Client: The target is large ribosomal subunit protein uL5 from Deinococcus radiodurans.

Target sequence: MQQLKTKYNDQVRPALMQQFGYSSVMAVPRIEKIVVNEGLGSSKEDSKAIDKAAKELALITLQKPIITKAKKSISNFKLRQGMPVGIKVTLRGERMYVFLEKLINIGLPRIRDFRGINPNAFDGRGNYNLGIKEQLIFPEITYDMVDKTRGMDITIVTTAKTDEEARALLQSMGLPFRKQ

Starting minibinder sequence: PSEEKKQALKEIMKFLANFFLGDEDPAVIKDVDDILDRLNDDDINEVIDFFKEIGDELLDLIKSGEDYDEFDDHVHRRMRKFLIDLIERKRGQ

Predicted structure:
């Protein structure tokens, strides 16, 4: 889907340029990438659960995930070097926009009692973090596929220099921030 | 599946058709949204079965160590084939 990319080019970028007074089109904030990360938590020693999580993330993003592994052994967390700790996909370009549009229009509305995403979940450098509690908000995942509820962290990385600029970018793209 | 789930599946099929078939002849895709709105319960079950099947295929590719190009090629072929077959069958009804 390229409708959200068209919206950025035709509507969002010009509006941000006017709002913040950027000197060139290249200086206007854009979304650089979206990182979808899923921690394995209690599942990290269960190969079937790892397989299920990888399958679900591949279905949701249509991109091959990477299994992230522990770099160090940490005894008080029962982590050994090389142990799977998470599953990650990095989305760029057209696939990033398709995923974002699906999230905004289909996934987020399916959250129970959804009242908007946290407008303060920026990192101070223009990047936004969104936690999803259940993979079932994505309709590709049916109840009979699910062995357990899995959450995921969606990080939207932008070229904005400040959280204010990043928030304006993401709100203009259609992200449903809750009112404070 | 619930009525809410059925509606969500119809909407995701519209996104997938636009993404995977966007380079097709406009005559092929001009009424796709209307066709996908009319999917009946049997069609929805077929969509669910397709996601289960492709999910298993994608897992096999992940585990076999196939590279990103082979993974992407498989997704493209399977999605396009399923979407075109479904749309053309429903258009003929």
């Amino acid at each position: 889907m390229q409708q959200l990319k068209t919206k950025y080019n035709d509507q969002v970028r010009p509006a941000l340029m006017q709002q913040f007074g950027y000197s060139s089109v290249m200086a206007v904030p854009r979304i650089e990438k979206i990182v979808v990360n899923e921690g394995l938590g209690s599942s990290k020693e269960d190969s079937k659960a790892i397989d299920k999580a990888a399958k679900e993330l591949a279905l949701i993003t249509l991109q091959k995930p990477i299994i992230t592994k522990a770099k160090k052994s940490i005894s008080n967390f029962k982590l050994r070097q090389g142990m799977p700790v998470g599953i990650k996909v990095t989305l760029r370009g057209e696939r990033m926009y398709v995923f974002l549009e699906k999230l905004i229009n289909i996934g987020l509305p399916r959250i129970r009692d959804f009242r908007g995403i946290n407008p303060n979940a920026f990192d101070g450098r223009g990047n936004y973090n969104l936690g999803i509690k259940e993979q079932l908000i994505f309709p590709e995942i049916t109840y009979d596929m699910v062995d357990k509820t899995r959450g995921m962290d969606i990080t939207i990385v932008t070229t904005a220099k400040t959280d204010e600029e990043a928030r304006a970018l993401l709100q203009s793209m259609g992200l449903p921030f809750r009112k404070q | 599946p619930s009525e809410e789930k059925k509606q969500a599946l119809k909407e995701i099929m519209k996104f997938l058709a636009n993404f995977f078939l966007g380079d097709e002849d406009p005559a092929v895709i001009k009424d796709v949204d209307d066709i996908l709105d009319r999917l009946n319960d049997d069609d929805i079950n077929e969509v669910i079965d397709f996601f289960k099947e492709i999910g298993d295929e994608l897992l096999d590719l992940i585990k076999s160590g196939e590279d990103y190009d082979e993974f992407d090629d498989h997704v493209h072929r399977r999605m396009r084939k399923f979407l075109i077959d479904l749309i053309e069958r429903k258009r003929g009804q």

Consultant: Every structure and binding outcome discussed here is a computational prediction, not a measurement.

Client: What does the binder mutation N18R do?

Consultant: It is predicted to strengthen binding. N18, on helix 1, has no lasting contact with the target, whereas R18 forms a salt bridge with target E101. The extra reach and positive charge probably account for the gain. This mutant becomes the best design so far.

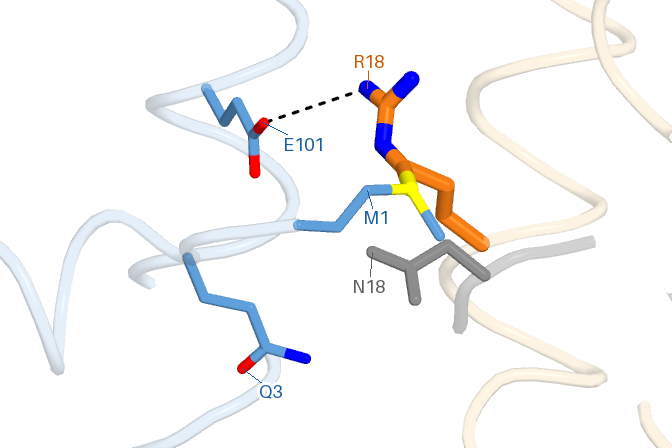
N18R with target M1, Q3 and E101, showing the old side chain in gray, the new one in orange and target residues in blue. Each close-up shows one of several predicted models, with close polar atoms joined by dashes; the discussion ignores those that don't recur across predictions.

Client: What if I add I12H/G55L/G65D/F71N?

Consultant: That ranks far worse, with no reliable binding pose, and is dropped. I12 on helix 1 rests against target K102, I106, P139 and E140, and F71 on helix 4 against target Q63 and K64. Polar replacements may spoil that packing, and side chains at the two glycines may cause crowding, but these effects cannot be separated.

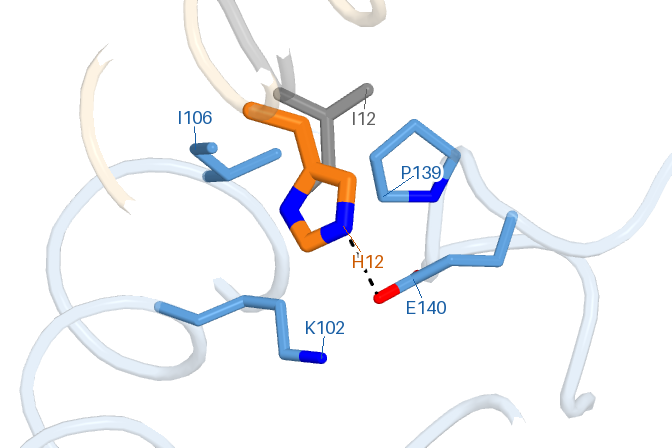
I12H with target K102, I106, P139 and E140.

Client: How about I12L/G55A/E66A?

Consultant: Predicted binding is greatly reduced, so the set is not kept. Beforehand, G55 on helix 3 just grazes target K55 and L59, and loop residue E66 hydrogen-bonds through its backbone to target K64. Alanine could still make that bond, and leucine keeps position 12 hydrophobic. Without a trustworthy new pose, the contacts leave the loss unexplained.

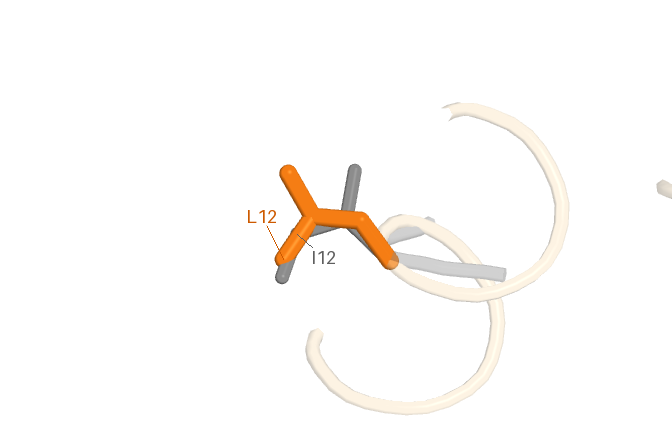
I12L, with the old binder superimposed on the new pose and no target residue near enough to draw.

Client: And A8F/F51L/I54V/L59N?

Consultant: This is computed to be highly unfavorable, with no dependable placement, so N18R alone stays ahead. A8 on helix 1 fits against target R110 and P139, where a ring may be too large. On helix 3, F51 meets target E140, I54 skims target L59, and the binder's own L59 lies on target D51 and K55. Smaller or more polar residues could loosen that face.

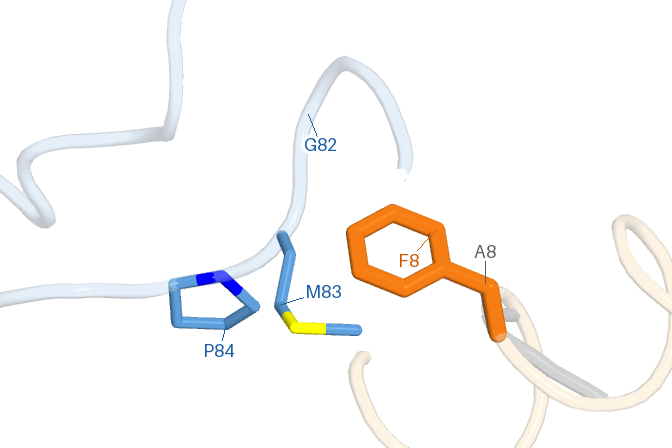
A8F with target G82, M83 and P84, the old binder overlaid on the new pose.

Client: What happens with K5L/I12L/D67S/Y68D?

Consultant: Predicted binding is improved, and all four mutations carry forward. On helix 1, L5 still touches target P139. It gives up lysine's hydrogen bonds to the target backbone but removes a positive charge near target R110. L12 keeps most of isoleucine's contacts, and S67 in the loop still only brushes target K64. On helix 4, D68 replaces packing against that lysine with a salt bridge. Better charge matching is a plausible reason, though no mutation is isolated.

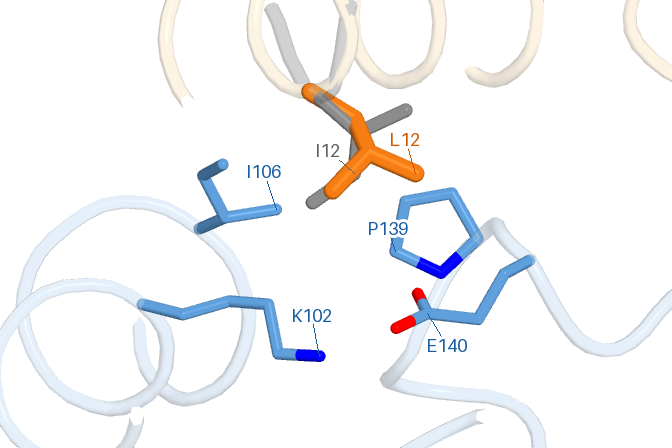
I12L with target K102, I106, P139 and E140.

Client: What does G55A do by itself on that design?

Consultant: Predicted binding is essentially unchanged, so it is not adopted here. The added methyl meets target K55, and binder F51 gains contact with target L59. With I12L and G55A both tolerated, E66A becomes the main suspect in the earlier triple mutant, although the background differs.

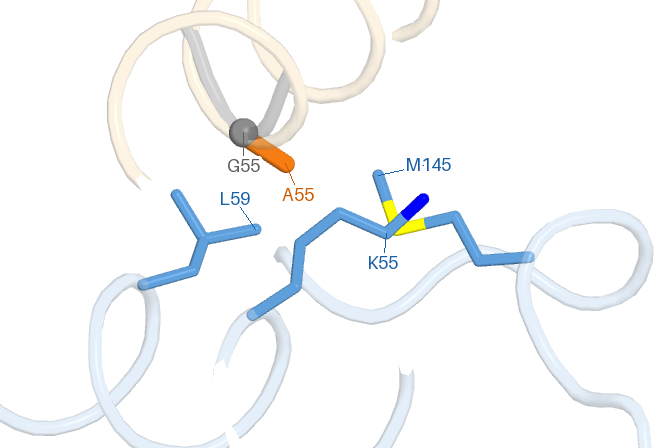
G55A with target K55, L59 and M145.

Client: How does L5R/F19L/I48V/F71W compare?

Consultant: It ranks about the same and is set aside. W71 and R5 hydrogen-bond to the target backbone at L62 and P139, respectively, and V48 on helix 3 still touches target T142. However, L19 on helix 1 keeps target V98 while losing E94 and R95, and binder V75 leaves target L62. Gains and losses may cancel.

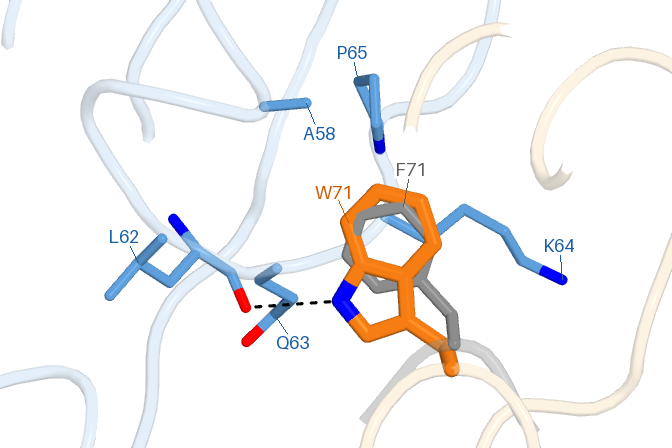
F71W with target A58, L62, Q63, K64 and P65.

Client: And F15I/F19P/L36A/G55A?

Consultant: The set is computed to be neutral, so the best design so far stands. On helix 1, I15 retains target E101 and I106, and P19 retains target E94 and V98, suggesting that neither aromatic ring is essential. A55 nestles against target K55 and L59. Position 36, on helix 2, makes no persistent target contact either way.

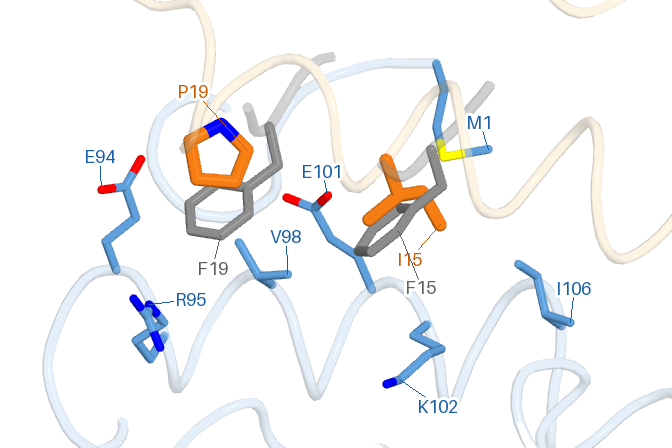
F15I/F19P with target M1, E94, R95, V98, E101, K102 and I106.

Client: What about F15I/F19S/G55A?

Consultant: This mutant ranks slightly better and becomes the best design so far. S19 trades phenylalanine's packing for a hydrogen bond to target E94. I15 loses target V98 but keeps E101, K102 and I106, while A55 contacts target K55 and L59. A hydroxyl may suit the acidic neighbor, but the small gain belongs to the three mutations together.

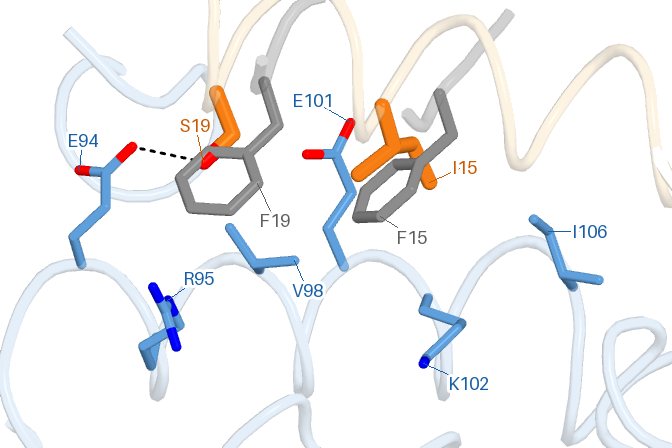
F15I/F19S with target E94, R95, V98, E101, K102 and I106.

Client: What is the effect of L58D?

Consultant: It is predicted to weaken binding severely, leaves no credible pose, and is rejected. Binder L58, on helix 3, covers A58 on a target helix. Aspartate would put a charge against a methyl group, probably losing hydrophobic contact while paying to shed water.

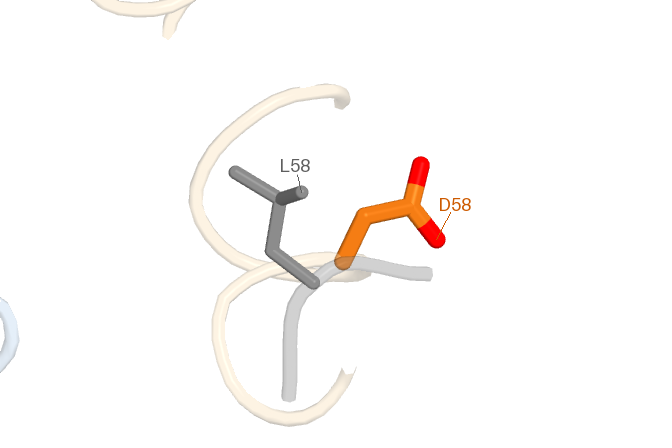
L58D, with the old binder aligned to the new pose and no target residue within drawing range.

Client: And K63Y?

Consultant: Predicted binding is about the same, so lysine stays. K63 on helix 3 forms a salt bridge with target D51. Tyrosine hydrogen-bonds to the same aspartate and also reaches target I67, apparently an even exchange.

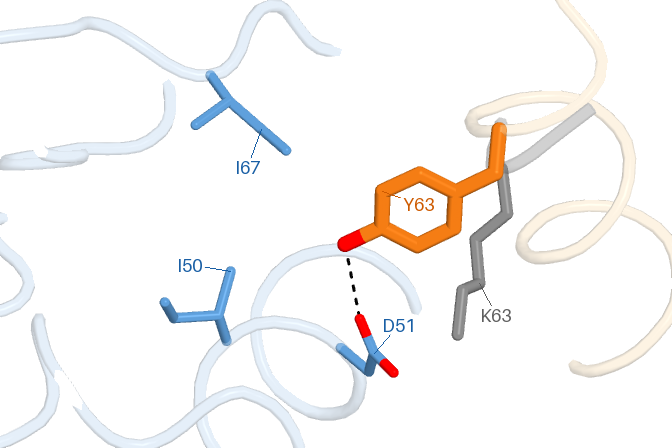
K63Y with target I50, D51 and I67.

Client: How does S19P/D23I/I54L fare?

Consultant: It ranks level with the best design so far and is not retained. Helix 1 loses the hydrogen bonds from S19 to target E94 and from D23 to the backbone of target M1. In return, P19 sits against target E94 and V98, and L54 meets target L59 more fully. The added packing may offset the lost polar contacts.

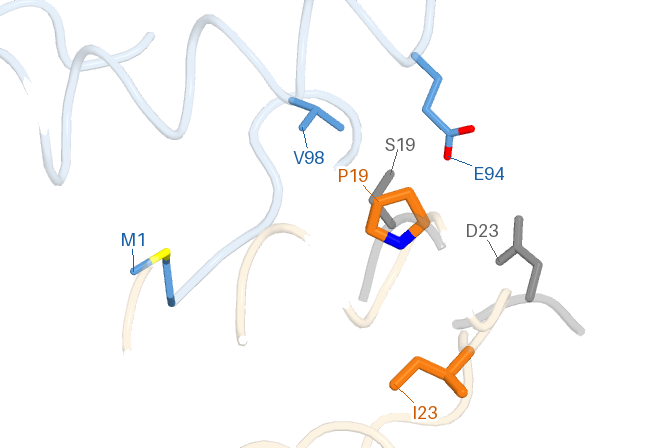
S19P/D23I with target M1, E94 and V98.

Client: What about S19Y alone?

Consultant: It is computed to make little difference, and serine remains. Tyrosine replaces the hydrogen bond with packing across target E94, R95 and V98, much like the original phenylalanine. This position seems to accept quite different side chains.

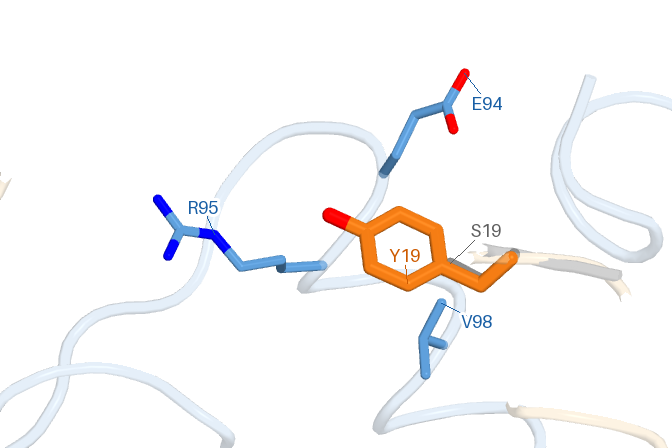
S19Y with target E94, R95 and V98.

Client: And L9Q/D23I/I29V?

Consultant: Predicted binding is unchanged, so none carries forward. Q9 on helix 1 preserves leucine's contact with target P139 and adds a hydrogen bond to its backbone. I23 loses the bond to target M1, but binder E24 makes one instead, which may compensate. Position 29 on helix 2 stays out of the interface.

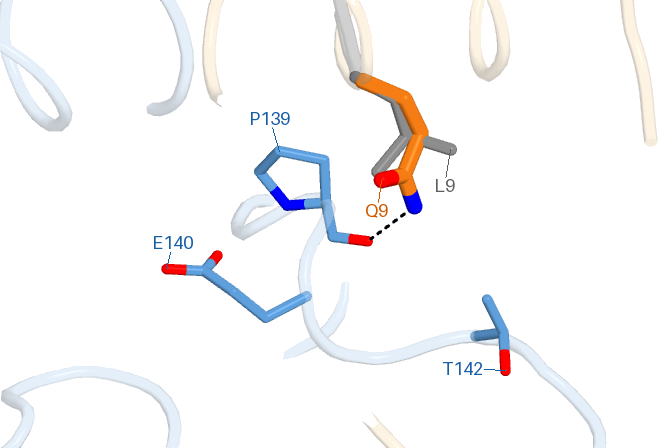
L9Q with target P139, E140 and T142.

Client: What does S19Y/D23I/D42E/R77K give?

Consultant: It ranks about equal, leaving the best design so far in place. Y19 now lies against target Q3, Y97 and V98, hydrogen-bonding to target E101 and the backbone of target L4. The old bonds from binder S19 and D23 disappear, and binder positions 42 and 77 have no stable target contact before or after. The new contacts bring no net predicted gain.

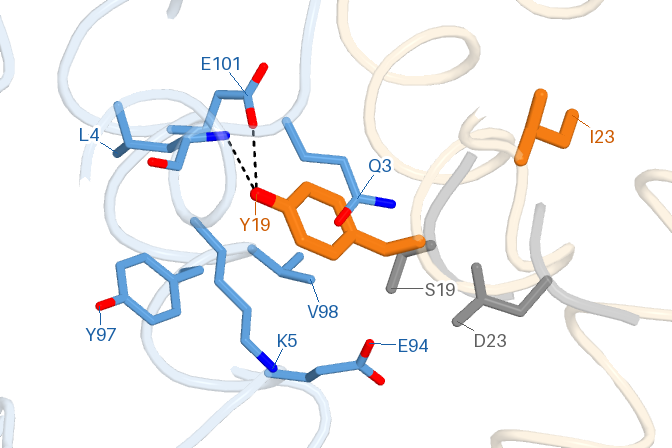
S19Y/D23I with target Q3, L4, K5, E94, Y97, V98 and E101.

Client: How about E4Y/L16V/E66W/S67Y?

Consultant: It is computed to be strongly unfavorable, with no convincing pose, and is discarded. On helix 1, E4Y removes a salt bridge to target R110, and L16V shortens a residue lightly touching target L62 and V98. The other mutations put two large rings in the loop beside target K64. Lost charge pairing, altered helix packing or loop crowding could each contribute.

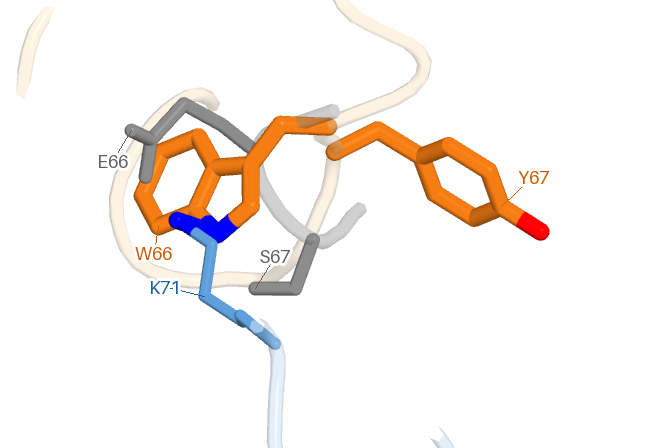
E66W/S67Y with target K71, the old binder overlaid on the new pose.

Client: Which design is best overall?

Consultant: The one carrying K5L/I12L/F15I/N18R/F19S/G55A/D67S/Y68D. It ranks far better than the start, and its interface is predicted with confidence.

Its sequence is: PSEELKQALKELMKILARSFLGDEDPAVIKDVDDILDRLNDDDINEVIDFFKEIADELLDLIKSGESDDEFDDHVHRRMRKFLIDLIERKRGQ

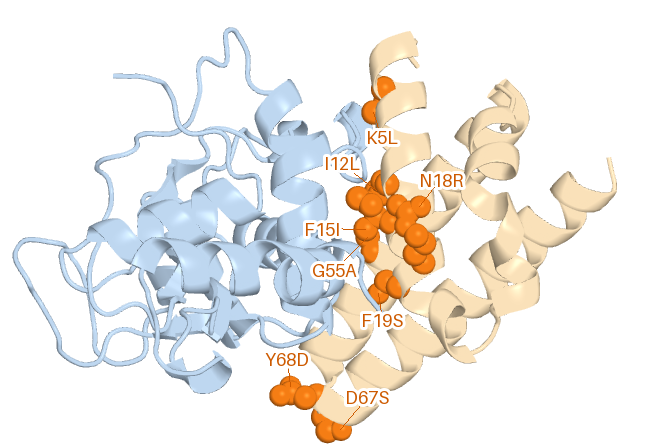
The final complex, with the target pale blue, the binder pale orange and side chains that differ from the start as orange spheres.

Client: So what does this target want from a binder?

Consultant: The predictions favor hydrophobic packing bordered by matching charges. On helix 1, binder L5, A8, L9 and L12 gather around target P139, with I15 against target I106. On helices 3 and 4, binder F51, A55, L58, L59, I62, F71 and V75 cover the target stretch from D51 to P65. The clearest case for a nonpolar side chain is binder position 58.

Around that packing, the models favor acidic binder residues facing target R110, K55, K64 and R95, and basic ones facing target D144 and D51, though tyrosine also serves beside D51. Arginine at binder position 18 is favorable by itself, although in the final model it rests on target Q3 instead of pairing with E101. Binder position 19 is permissive, and position 55 accepts glycine or alanine.

Above all, the predictions argue against aspartate at binder position 58. Less certainly, because the mutations come in groups, they discourage polar residues at binder positions 12, 59 and 71, bulky ones at 8 and 55, and replacing E4 or E66.